The target was histidinol-phosphate aminotransferase 2 from Pseudomonadota, shown here as a sequence that may be only one domain of the protein: MQDTEYLEEGRRLNESGMLQLQEGFRELGLGWIPSKGNFICVDLGQVAAPVFQGLLREGVIVRPVANYGMPNHLRITIGLPAENSRFLEALAKVLARG
The starting design was an antibody Fv, its heavy-chain and light-chain variable domains each numbered sequentially from the first residue: VH: QVQLVQSGAEVKKPGSSVKVSCKASGGTLYDHVVSWVRQAPGQGLEWMGWILSIARKTNYAQKFQGRVIITADESSNTAYMELNSLKSEDTAVYYCAKSPPIEEILIDRAAFVKGMIWGQGTMVTVSS VL: DIVLTQTPLSLPVSLGDQASISCRSSQSLVDDDGNTYLHWYLQKPGQSPKLLIYKVSNRASGVPDRFSGSGSGTDFTLKISRVEAEDLGVYFCSQTGDGLTLTFGAGTKLELK

Predicted structure:
Amino acid sequence: MQDTEYLEEGRRLNESGMLQLQEGFRELGLGWIPSKGNFICVDLGQVAAPVFQGLLREGVIVRPVANYGMPNHLRITIGLPAENSRFLEALAKVLARG
Amino acid sequence: QVQLVQSGAEVKKPGSSVKVSCKASGGTLYDHVVSWVRQAPGQGLEWMGWILSIARKTNYAQKFQGRVIITADESSNTAYMELNSLKSEDTAVYYCAKSPPIEEILIDRAAFVKGMIWGQGTMVTVSS
Amino acid sequence: DIVLTQTPLSLPVSLGDQASISCRSSQSLVDDDGNTYLHWYLQKPGQSPKLLIYKVSNRASGVPDRFSGSGSGTDFTLKISRVEAEDLGVYFCSQTGDGLTLTFGAGTKLELK
Repeated sequence: MQDTEYLEEGRRLNESGMLQLQEGFRELGLGWIPSKGNFICVDLGQVAAPVFQGLLREGVIVRPVANYGMPNHLRITIGLPAENSRFLEALAKVLARG
Repeated sequence: QVQLVQSGAEVKKPGSSVKVSCKASGGTLYDHVVSWVRQAPGQGLEWMGWILSIARKTNYAQKFQGRVIITADESSNTAYMELNSLKSEDTAVYYCAKSPPIEEILIDRAAFVKGMIWGQGTMVTVSS
Repeated sequence: DIVLTQTPLSLPVSLGDQASISCRSSQSLVDDDGNTYLHWYLQKPGQSPKLLIYKVSNRASGVPDRFSGSGSGTDFTLKISRVEAEDLGVYFCSQTGDGLTLTFGAGTKLELK
């Protein structure tokens, strides 16, 4: 029964992390593509490559998806609450720099 | 079962335009890549482009850039391909094809072709 | 731009024969992720294309094991171990490129002698 409780806790953390990221994107005025997995694709409304580089400079690693024909999106892995907050703070900072 | 039903055959004059429709039943187009591929009589397949509505993105083959417009209407669950300035060499069967949801393709890139469903094709004849 | 060259363009066979179709790419098809997105389709008269093989050697659902794909880099082969009447038609190699683009070879018509 410990395995079942462990799996349920992991699922709850993923669900709450998804909501945390969606709330952050909404506050930043950004869209996203829903996912049932452990990731979400944010729609930056602009070419993602400069934002990706800005996030790298902030120590945040995300995945570009231009090779899927989506140059304005980034794939974000859902992490722990603190990790998600760090990403959202870095994203807001990078977007404010223009 | 998901099916793609395309509009009927068309006969066009050079210099005119054609707009072929592709209606999905049994599933949405919104988060799916919808591709357009043509085949001239007795010849091979030629990719024209695609649309992914959820990402607000189209991608066109360089050969057709400037002449092709691919759109989709969510309310009617229908994709469209419009080809302008028609020439006799545009005579072909035009196919639409629907891939699995983009979420699946992001996990497994091969899903783009593995789950692809094709429409029945639309013959467009360009003659003077 | 990637060009896929198929040989032969026409392949006459008798039922029960082994058939082999070649596809050569103008450049390596190995993607940044280490995979090779080279595929094979069969198109029967009056029908849309049907996927047979994806990523060089993987059979699509429902495809009999008499179909096999092989190759790497720029050179690829589709083999049919024992041709049946239902296998007749035009075979296309294809590849998925950056941006989910598609490229097709010119086709190989498999037909009875």
All structures described here were computed, and every change in binding reflects a structure prediction model's interface score for the variant, not a laboratory measurement.

The first candidate combined heavy-chain E103S with light-chain G99T. In the parent, E103 in CDR-H3 packed against target S35 and its side chain hydrogen-bonded to the backbone of target K36, while G99 in CDR-L3 shared a backbone-to-backbone hydrogen bond with target N67. The candidate was annotated as probably a much worse binder, and the parent was kept. The model settled on no reliable placement for the variant, so its new contacts are unknown. Serine is shorter than glutamate and uncharged, which may have cost the contact with K36, but the two replacements were not separated.

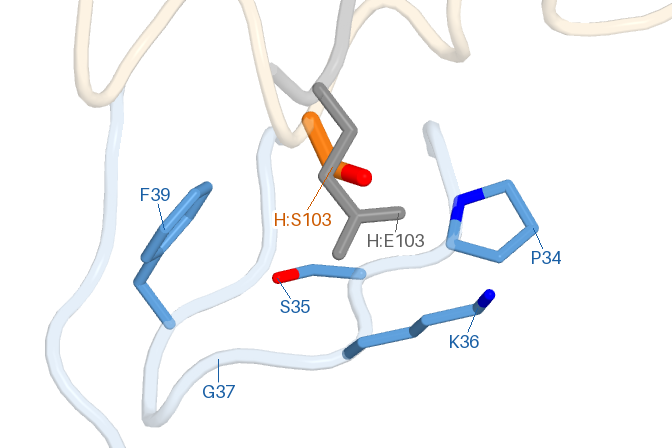
Close-up of heavy-chain E103S beside target residues S35, K36 and F39, with the old side chain in gray, the new one in orange and the target in blue. Each close-up shows one of several predicted models, with close polar atoms joined by dashes; only those that persist from model to model count as bonds in the text.

The second candidate carried heavy-chain K57S and light-chain D98E. K57, in CDR-H2, had packed on target G69 and P71; D98, in CDR-L3, had packed on target N67. The variant was predicted to outperform the parent, so S57 and E98 were carried forward. The S57 side chain now hydrogen-bonded to the backbone of G69, and E98 still packed on N67. Elsewhere, heavy-chain E103 gained a hydrogen bond to target S35, whereas heavy-chain R109 lost one to the backbone of N67. A small polar side chain probably suited the exposed backbone at G69, although the share owed to each replacement is unknown.

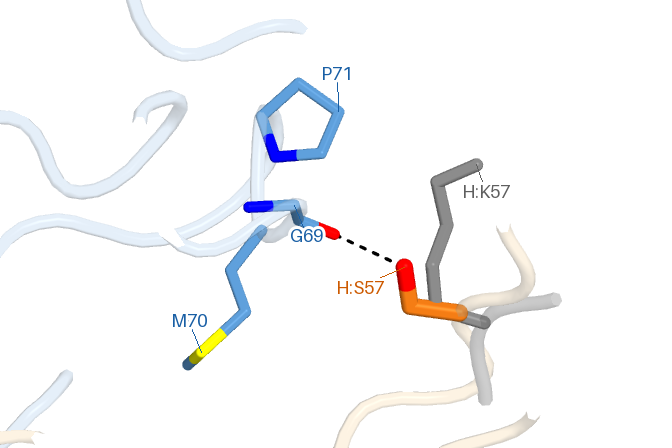
Close-up of heavy-chain K57S near target residues G69, M70 and P71.

Two neighbors in CDR-H2 were then replaced together, heavy-chain A55Q and S57F. A55 had packed on target M70, and S57 held its hydrogen bond to the backbone of G69. Model output for this candidate indicated strongly impaired binding to the target, and the parent stood. No dependable pose was returned. Phenylalanine cannot make the side-chain hydrogen bond that serine made, which may have contributed, as may the greater bulk at both positions.

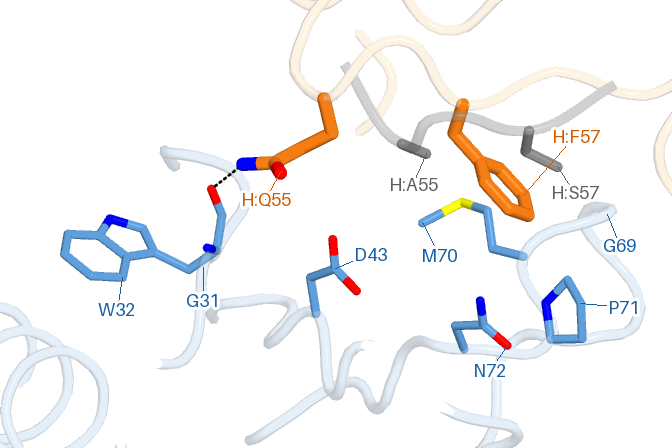
Close-up of heavy-chain A55Q and S57F near target residues D43, G69, M70 and P71.

The fourth candidate joined heavy-chain E103W and I107L with light-chain L100T. In the parent, E103 hydrogen-bonded through its side chain to S35 and to the backbone of K36 and G37, and also packed on S35. I107 packed on target F39, and L100 on target Y68. The binder's hold on the target was predicted to be essentially unchanged, so none of the three was adopted. W103 packed on S35, K36 and F39, L107 kept to F39, and the T100 side chain hydrogen-bonded to the backbone of Y68. Broad aromatic packing appears to have offset the hydrogen bonds lost with glutamate.

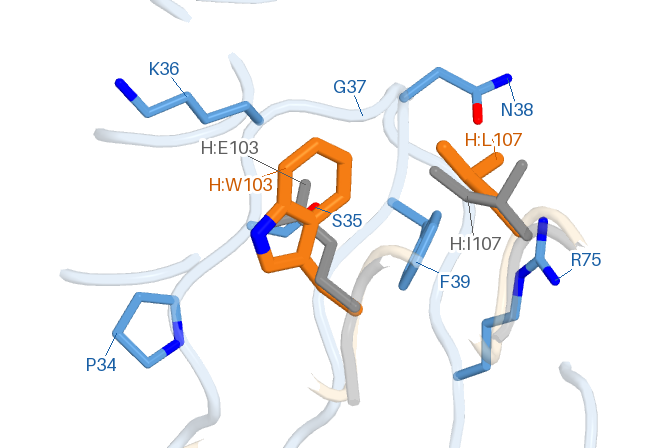
Close-up of heavy-chain E103W and I107L near target residues S35, K36, G37 and F39.

Heavy-chain A110D and F112Y were next combined with light-chain G99T. Neither A110 nor F112, both in CDR-H3, had a steady contact with the target; G99 had its backbone hydrogen bond with N67. Of the two, the better predicted binder was the candidate, and all three replacements entered the parent. D110 and Y112 still made no steady contact. T99 preserved the backbone hydrogen bond and added packing on G69, the only direct gain seen, though the effects of D110 and Y112 cannot be excluded. The same G99T had appeared in the first candidate, so that earlier result did not condemn threonine here.

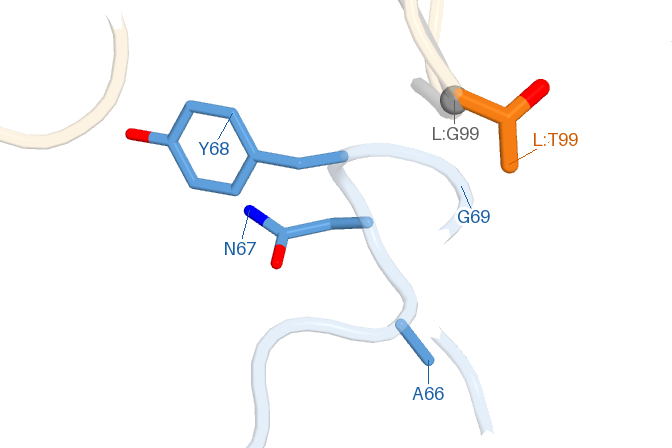
Close-up of light-chain G99T near target residues N67, Y68 and G69.

The sixth candidate held three heavy-chain replacements, W50T, I54F and I102V. W50 had packed on G69 and I54 on target I33, both from CDR-H2, while I102 in CDR-H3 packed on I33 and M70. The annotation was of a probably much worse binder, and the parent was retained. The variant had no trustworthy pose. Threonine lacks the large aromatic surface of W50, a plausible part of the loss, but I54F and I102V changed side-chain size as well.

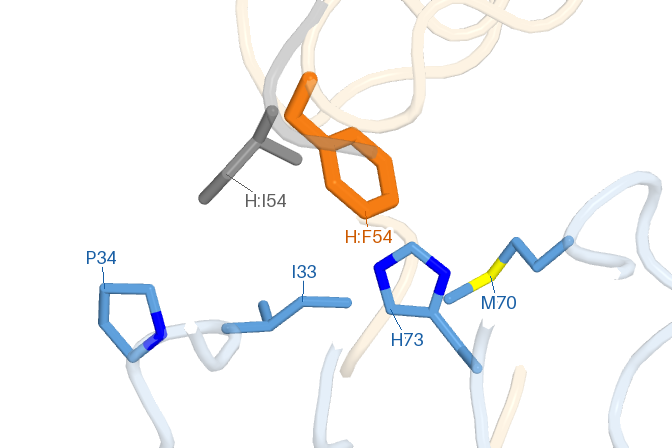
Close-up of heavy-chain I54F near target residues I33, P34 and M70.

Charge was altered at three positions by heavy-chain A55D and R56Q with light-chain L100K. A55 packed on M70, R56 formed a salt bridge with target D43, and L100 packed on Y68. The variant was predicted to underperform the parent by a wide margin and was not carried forward. Its contacts could not be assigned with confidence. Glutamine has no charge with which to replace the salt bridge to D43, while D55 and K100 placed charges where apolar side chains had packed; any of these may have mattered.

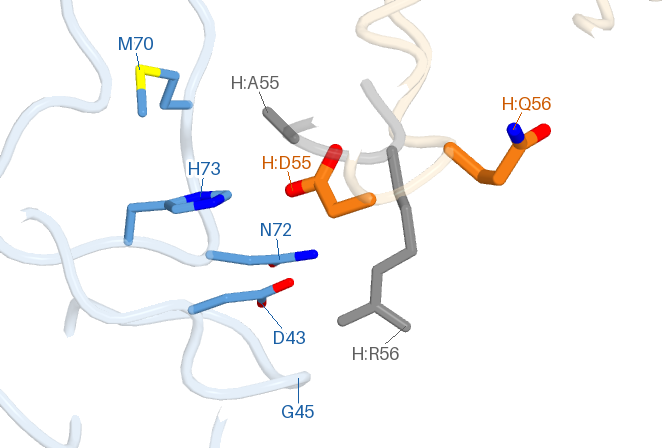
Close-up of heavy-chain A55D and R56Q near target residues D43, M70 and H73.

The eighth candidate made two conservative heavy-chain replacements, I54V and L106I. I54 packed on I33. L106, in CDR-H3, packed on F39, V65 and Y68, and its backbone hydrogen-bonded to target R75. Model output pointed to impaired binding, so the parent remained. V54 stayed on I33, but I106 gave up V65 for M70 and R75, and its backbone hydrogen bond moved to Y68. E103 gained packing on F39, while R109 lost its packing on Y68. The differently branched I106 probably fitted the apolar site less well than leucine.

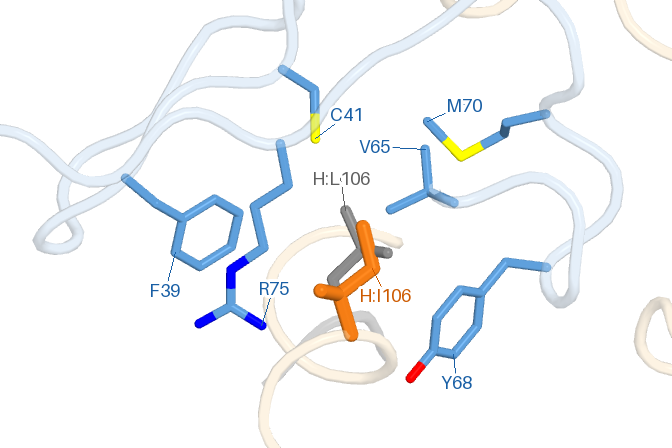
Close-up of heavy-chain L106I near target residues F39, V65, Y68, M70 and R75.

Heavy-chain S57K, I105G and L106Y followed as one candidate, the first restoring the lysine of the starting design. S57 hydrogen-bonded to the backbone of G69, I105 in CDR-H3 packed on Y68, and L106 held its contacts with F39, V65, Y68 and R75. The binder's hold on the target was predicted to be far weaker, and the parent was unchanged. No firm pose emerged. Glycine has no side chain with which to replace isoleucine's apolar packing on Y68, one likely loss among three possible ones.

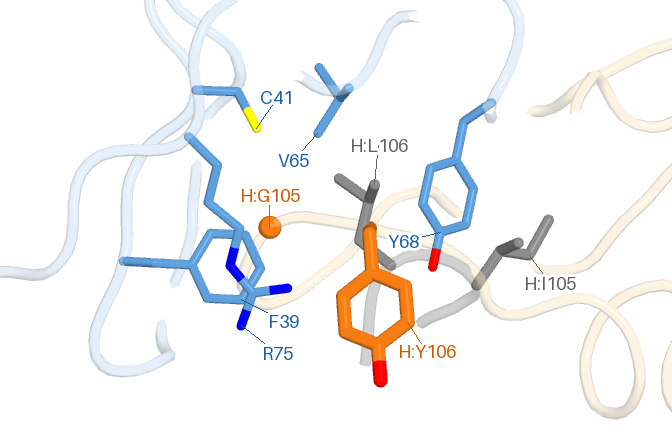
Close-up of heavy-chain I105G and L106Y, laid onto the earlier design's pose, near target residues F39, V65, Y68 and R75.

The tenth candidate comprised heavy-chain L52Y, R56H and E103V. L52 in CDR-H2 packed on M70, R56 formed its salt bridge with D43, and E103 hydrogen-bonded to S35 and to the backbone of K36 and G37. Of the two, the parent was predicted to be the better binder by a large margin, and it was kept. The variant's interface was left unresolved. Valine cannot form side-chain hydrogen bonds, so E103V probably forfeited that network, but the other two replacements may have contributed equally.

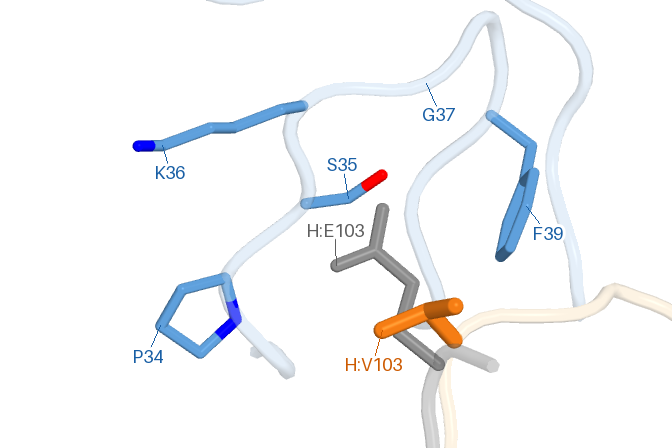
Close-up of heavy-chain E103V, laid onto the earlier design's pose, near target residues S35, K36 and G37.

Heavy-chain L52P, L106D and I107L were then tested together. L52 packed on M70, L106 on F39, V65 and Y68, and I107 on F39. The annotation was again of a probably much worse binder, and the parent was retained. No usable pose was obtained. Aspartate placed a negative charge where leucine had met largely apolar surface, the likeliest penalty, though proline at position 52 may also have disturbed the loop.

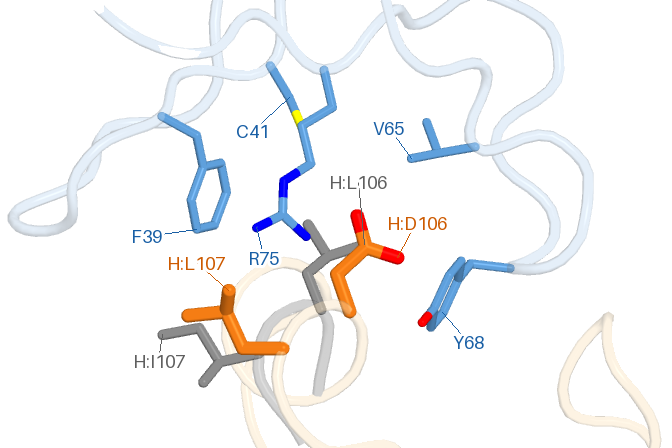
Close-up of heavy-chain L106D and I107L, laid onto the earlier design's pose, near target residues F39, V65, Y68 and R75.

Another heavy-chain trio consisted of L52I, E103S and I107A. L52 packed on M70, E103 supplied its packing and hydrogen bonds at S35, K36 and G37, and I107 packed on F39. This variant was predicted to outperform the parent, and I52, S103 and A107 were carried forward. I52 had no steady target contact, S103 packed on S35 without the former hydrogen bonds, and A107 still packed on F39. The contacts listed do not explain the gain, since they were mostly reduced. E103S had also appeared in the first candidate, with a very different outcome, so its effect seems to depend on the accompanying residues.

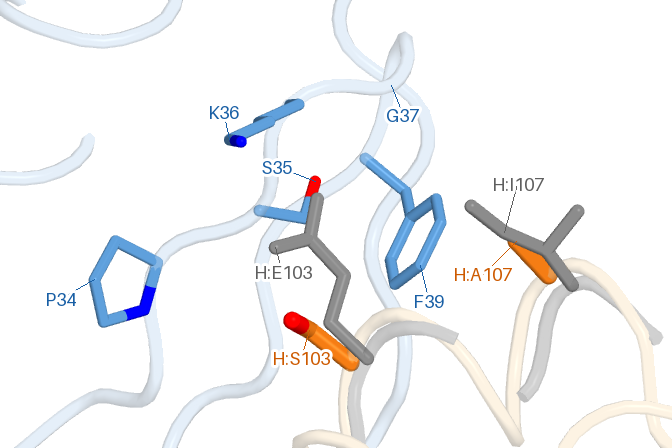
Close-up of heavy-chain E103S and I107A near target residues S35, K36, G37 and F39.

Two larger aromatic residues were introduced into CDR-H3 as heavy-chain I102Y and I105W. I102 packed on I33 and M70, and I105 on Y68. Model output indicated strongly impaired binding, and the parent stood. Y102 nevertheless kept its packing and added side-chain hydrogen bonds to the backbone of I33 and P34, while W105 remained on Y68. Only A107's packing on F39 was lost. Added bulk may have strained the fit, but the contacts alone do not account for so large a decline.

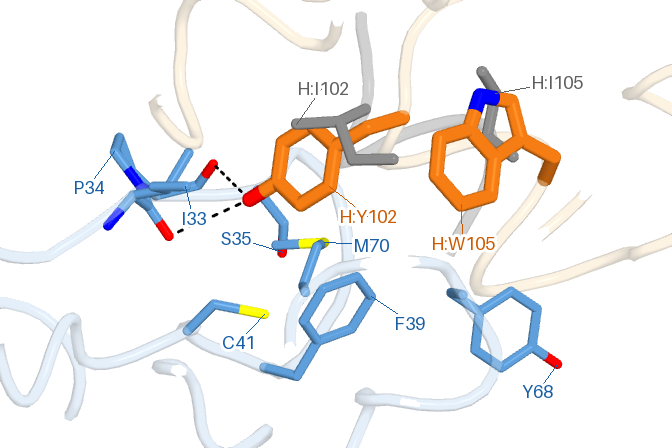
Close-up of heavy-chain I102Y and I105W near target residues I33, P34, F39, Y68 and M70.

The next candidate paired heavy-chain I105D with light-chain E98N. I105 packed on Y68 and E98 on N67. The binder's hold on the target was predicted to be much weaker, and neither replacement was kept. The model gave no clear account of the new contacts. An aspartate in place of isoleucine put charge against an aromatic ring, the probable fault, although E98N also removed a charge.

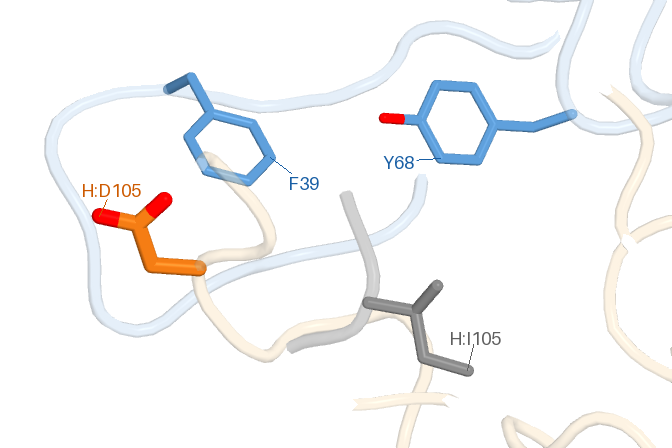
Close-up of heavy-chain I105D, laid onto the earlier design's pose, near target residues F39 and Y68.

Heavy-chain S103R and R109Y were combined with light-chain L100R. S103 packed on S35, while R109 and L100 both packed on Y68. Of the two, the parent was by far the better predicted binder, and it was retained. R103 made only slight contact with P34, S35 and F39; Y109 stayed on Y68; R100 had no steady contact. Light-chain T99 also lost its backbone hydrogen bond with N67 and its packing on G69. Exchanging apolar L100 for a charged arginine plausibly weakened this light-chain edge, but the three effects remain entangled.

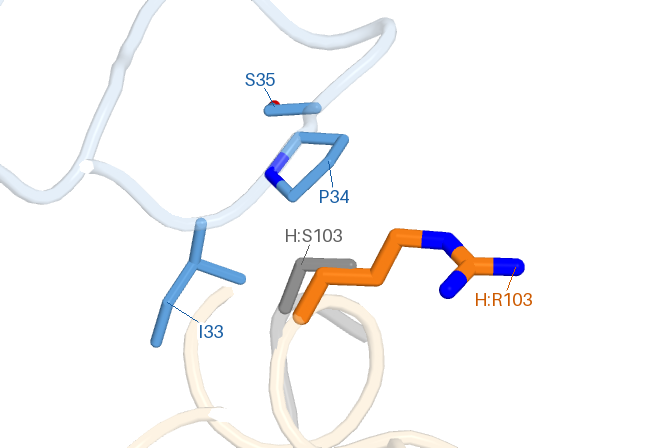
Close-up of heavy-chain S103R near target residues I33, P34 and S35.

Heavy-chain I54Q was paired with light-chain E98D. I54 packed on I33, and E98 on N67. The annotation was of a probably neutral change, and the parent was left as it was. Q54 still packed on I33, while D98 touched N67 only lightly. Glutamine's length probably let it keep the contact despite its polarity.

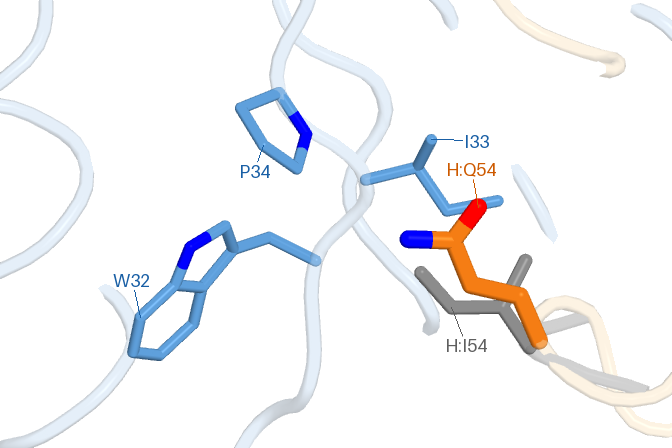
Close-up of heavy-chain I54Q near target residues W32, I33 and P34.

The best design overall was therefore the candidate that introduced I52, S103 and A107, built on the earlier S57, D110 and Y112 in the heavy chain and E98 and T99 in the light chain. It was predicted to bind far better than the starting design, and its sequence was: VH: QVQLVQSGAEVKKPGSSVKVSCKASGGTLYDHVVSWVRQAPGQGLEWMGWIISIARSTNYAQKFQGRVIITADESSNTAYMELNSLKSEDTAVYYCAKSPPISEILADRDAYVKGMIWGQGTMVTVSS VL: DIVLTQTPLSLPVSLGDQASISCRSSQSLVDDDGNTYLHWYLQKPGQSPKLLIYKVSNRASGVPDRFSGSGSGTDFTLKISRVEAEDLGVYFCSQTGETLTLTFGAGTKLELK

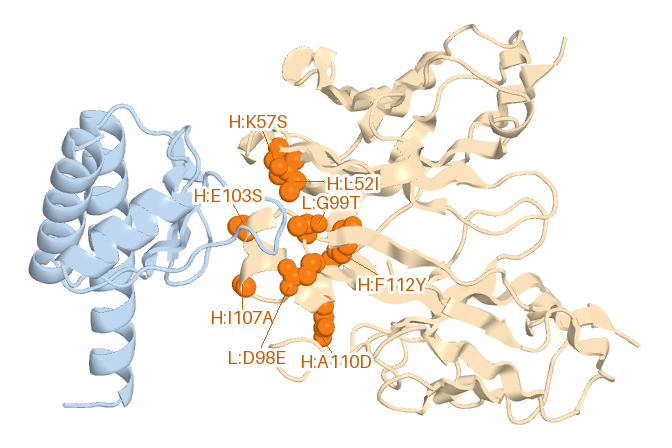
The whole final complex, with the target in pale blue, the binder in pale orange and the side chains that differ from the start as orange spheres.

Taken together, the predictions favored a binder with an apolar CDR-H3 core. Leucine at heavy-chain 106 served best against F39, V65 and Y68, and isoleucine was favored at 105 against Y68 and at 102 against I33 and M70; every replacement tried at these three positions accompanied a decline, though always in combination. Position 107 needed only a modest apolar side chain facing F39. In CDR-H2, the predictions favored keeping W50 over G69, a small A55 beside M70, R56 for its salt bridge with D43, and a small polar S57 at the G69 backbone. Position 54 was more forgiving, since glutamine was tolerated there. Position 103 depended on context: serine suited the final design, and tryptophan was tolerated in an earlier one. On the light chain, E98 or D98 suited N67, T99 combined a backbone hydrogen bond with packing on G69, and an uncharged residue was favored at 100 against Y68. The changes best avoided were charges or excess bulk in the apolar core, and loss of the positive charge at heavy-chain 56, with the caution that most of these penalties were never isolated.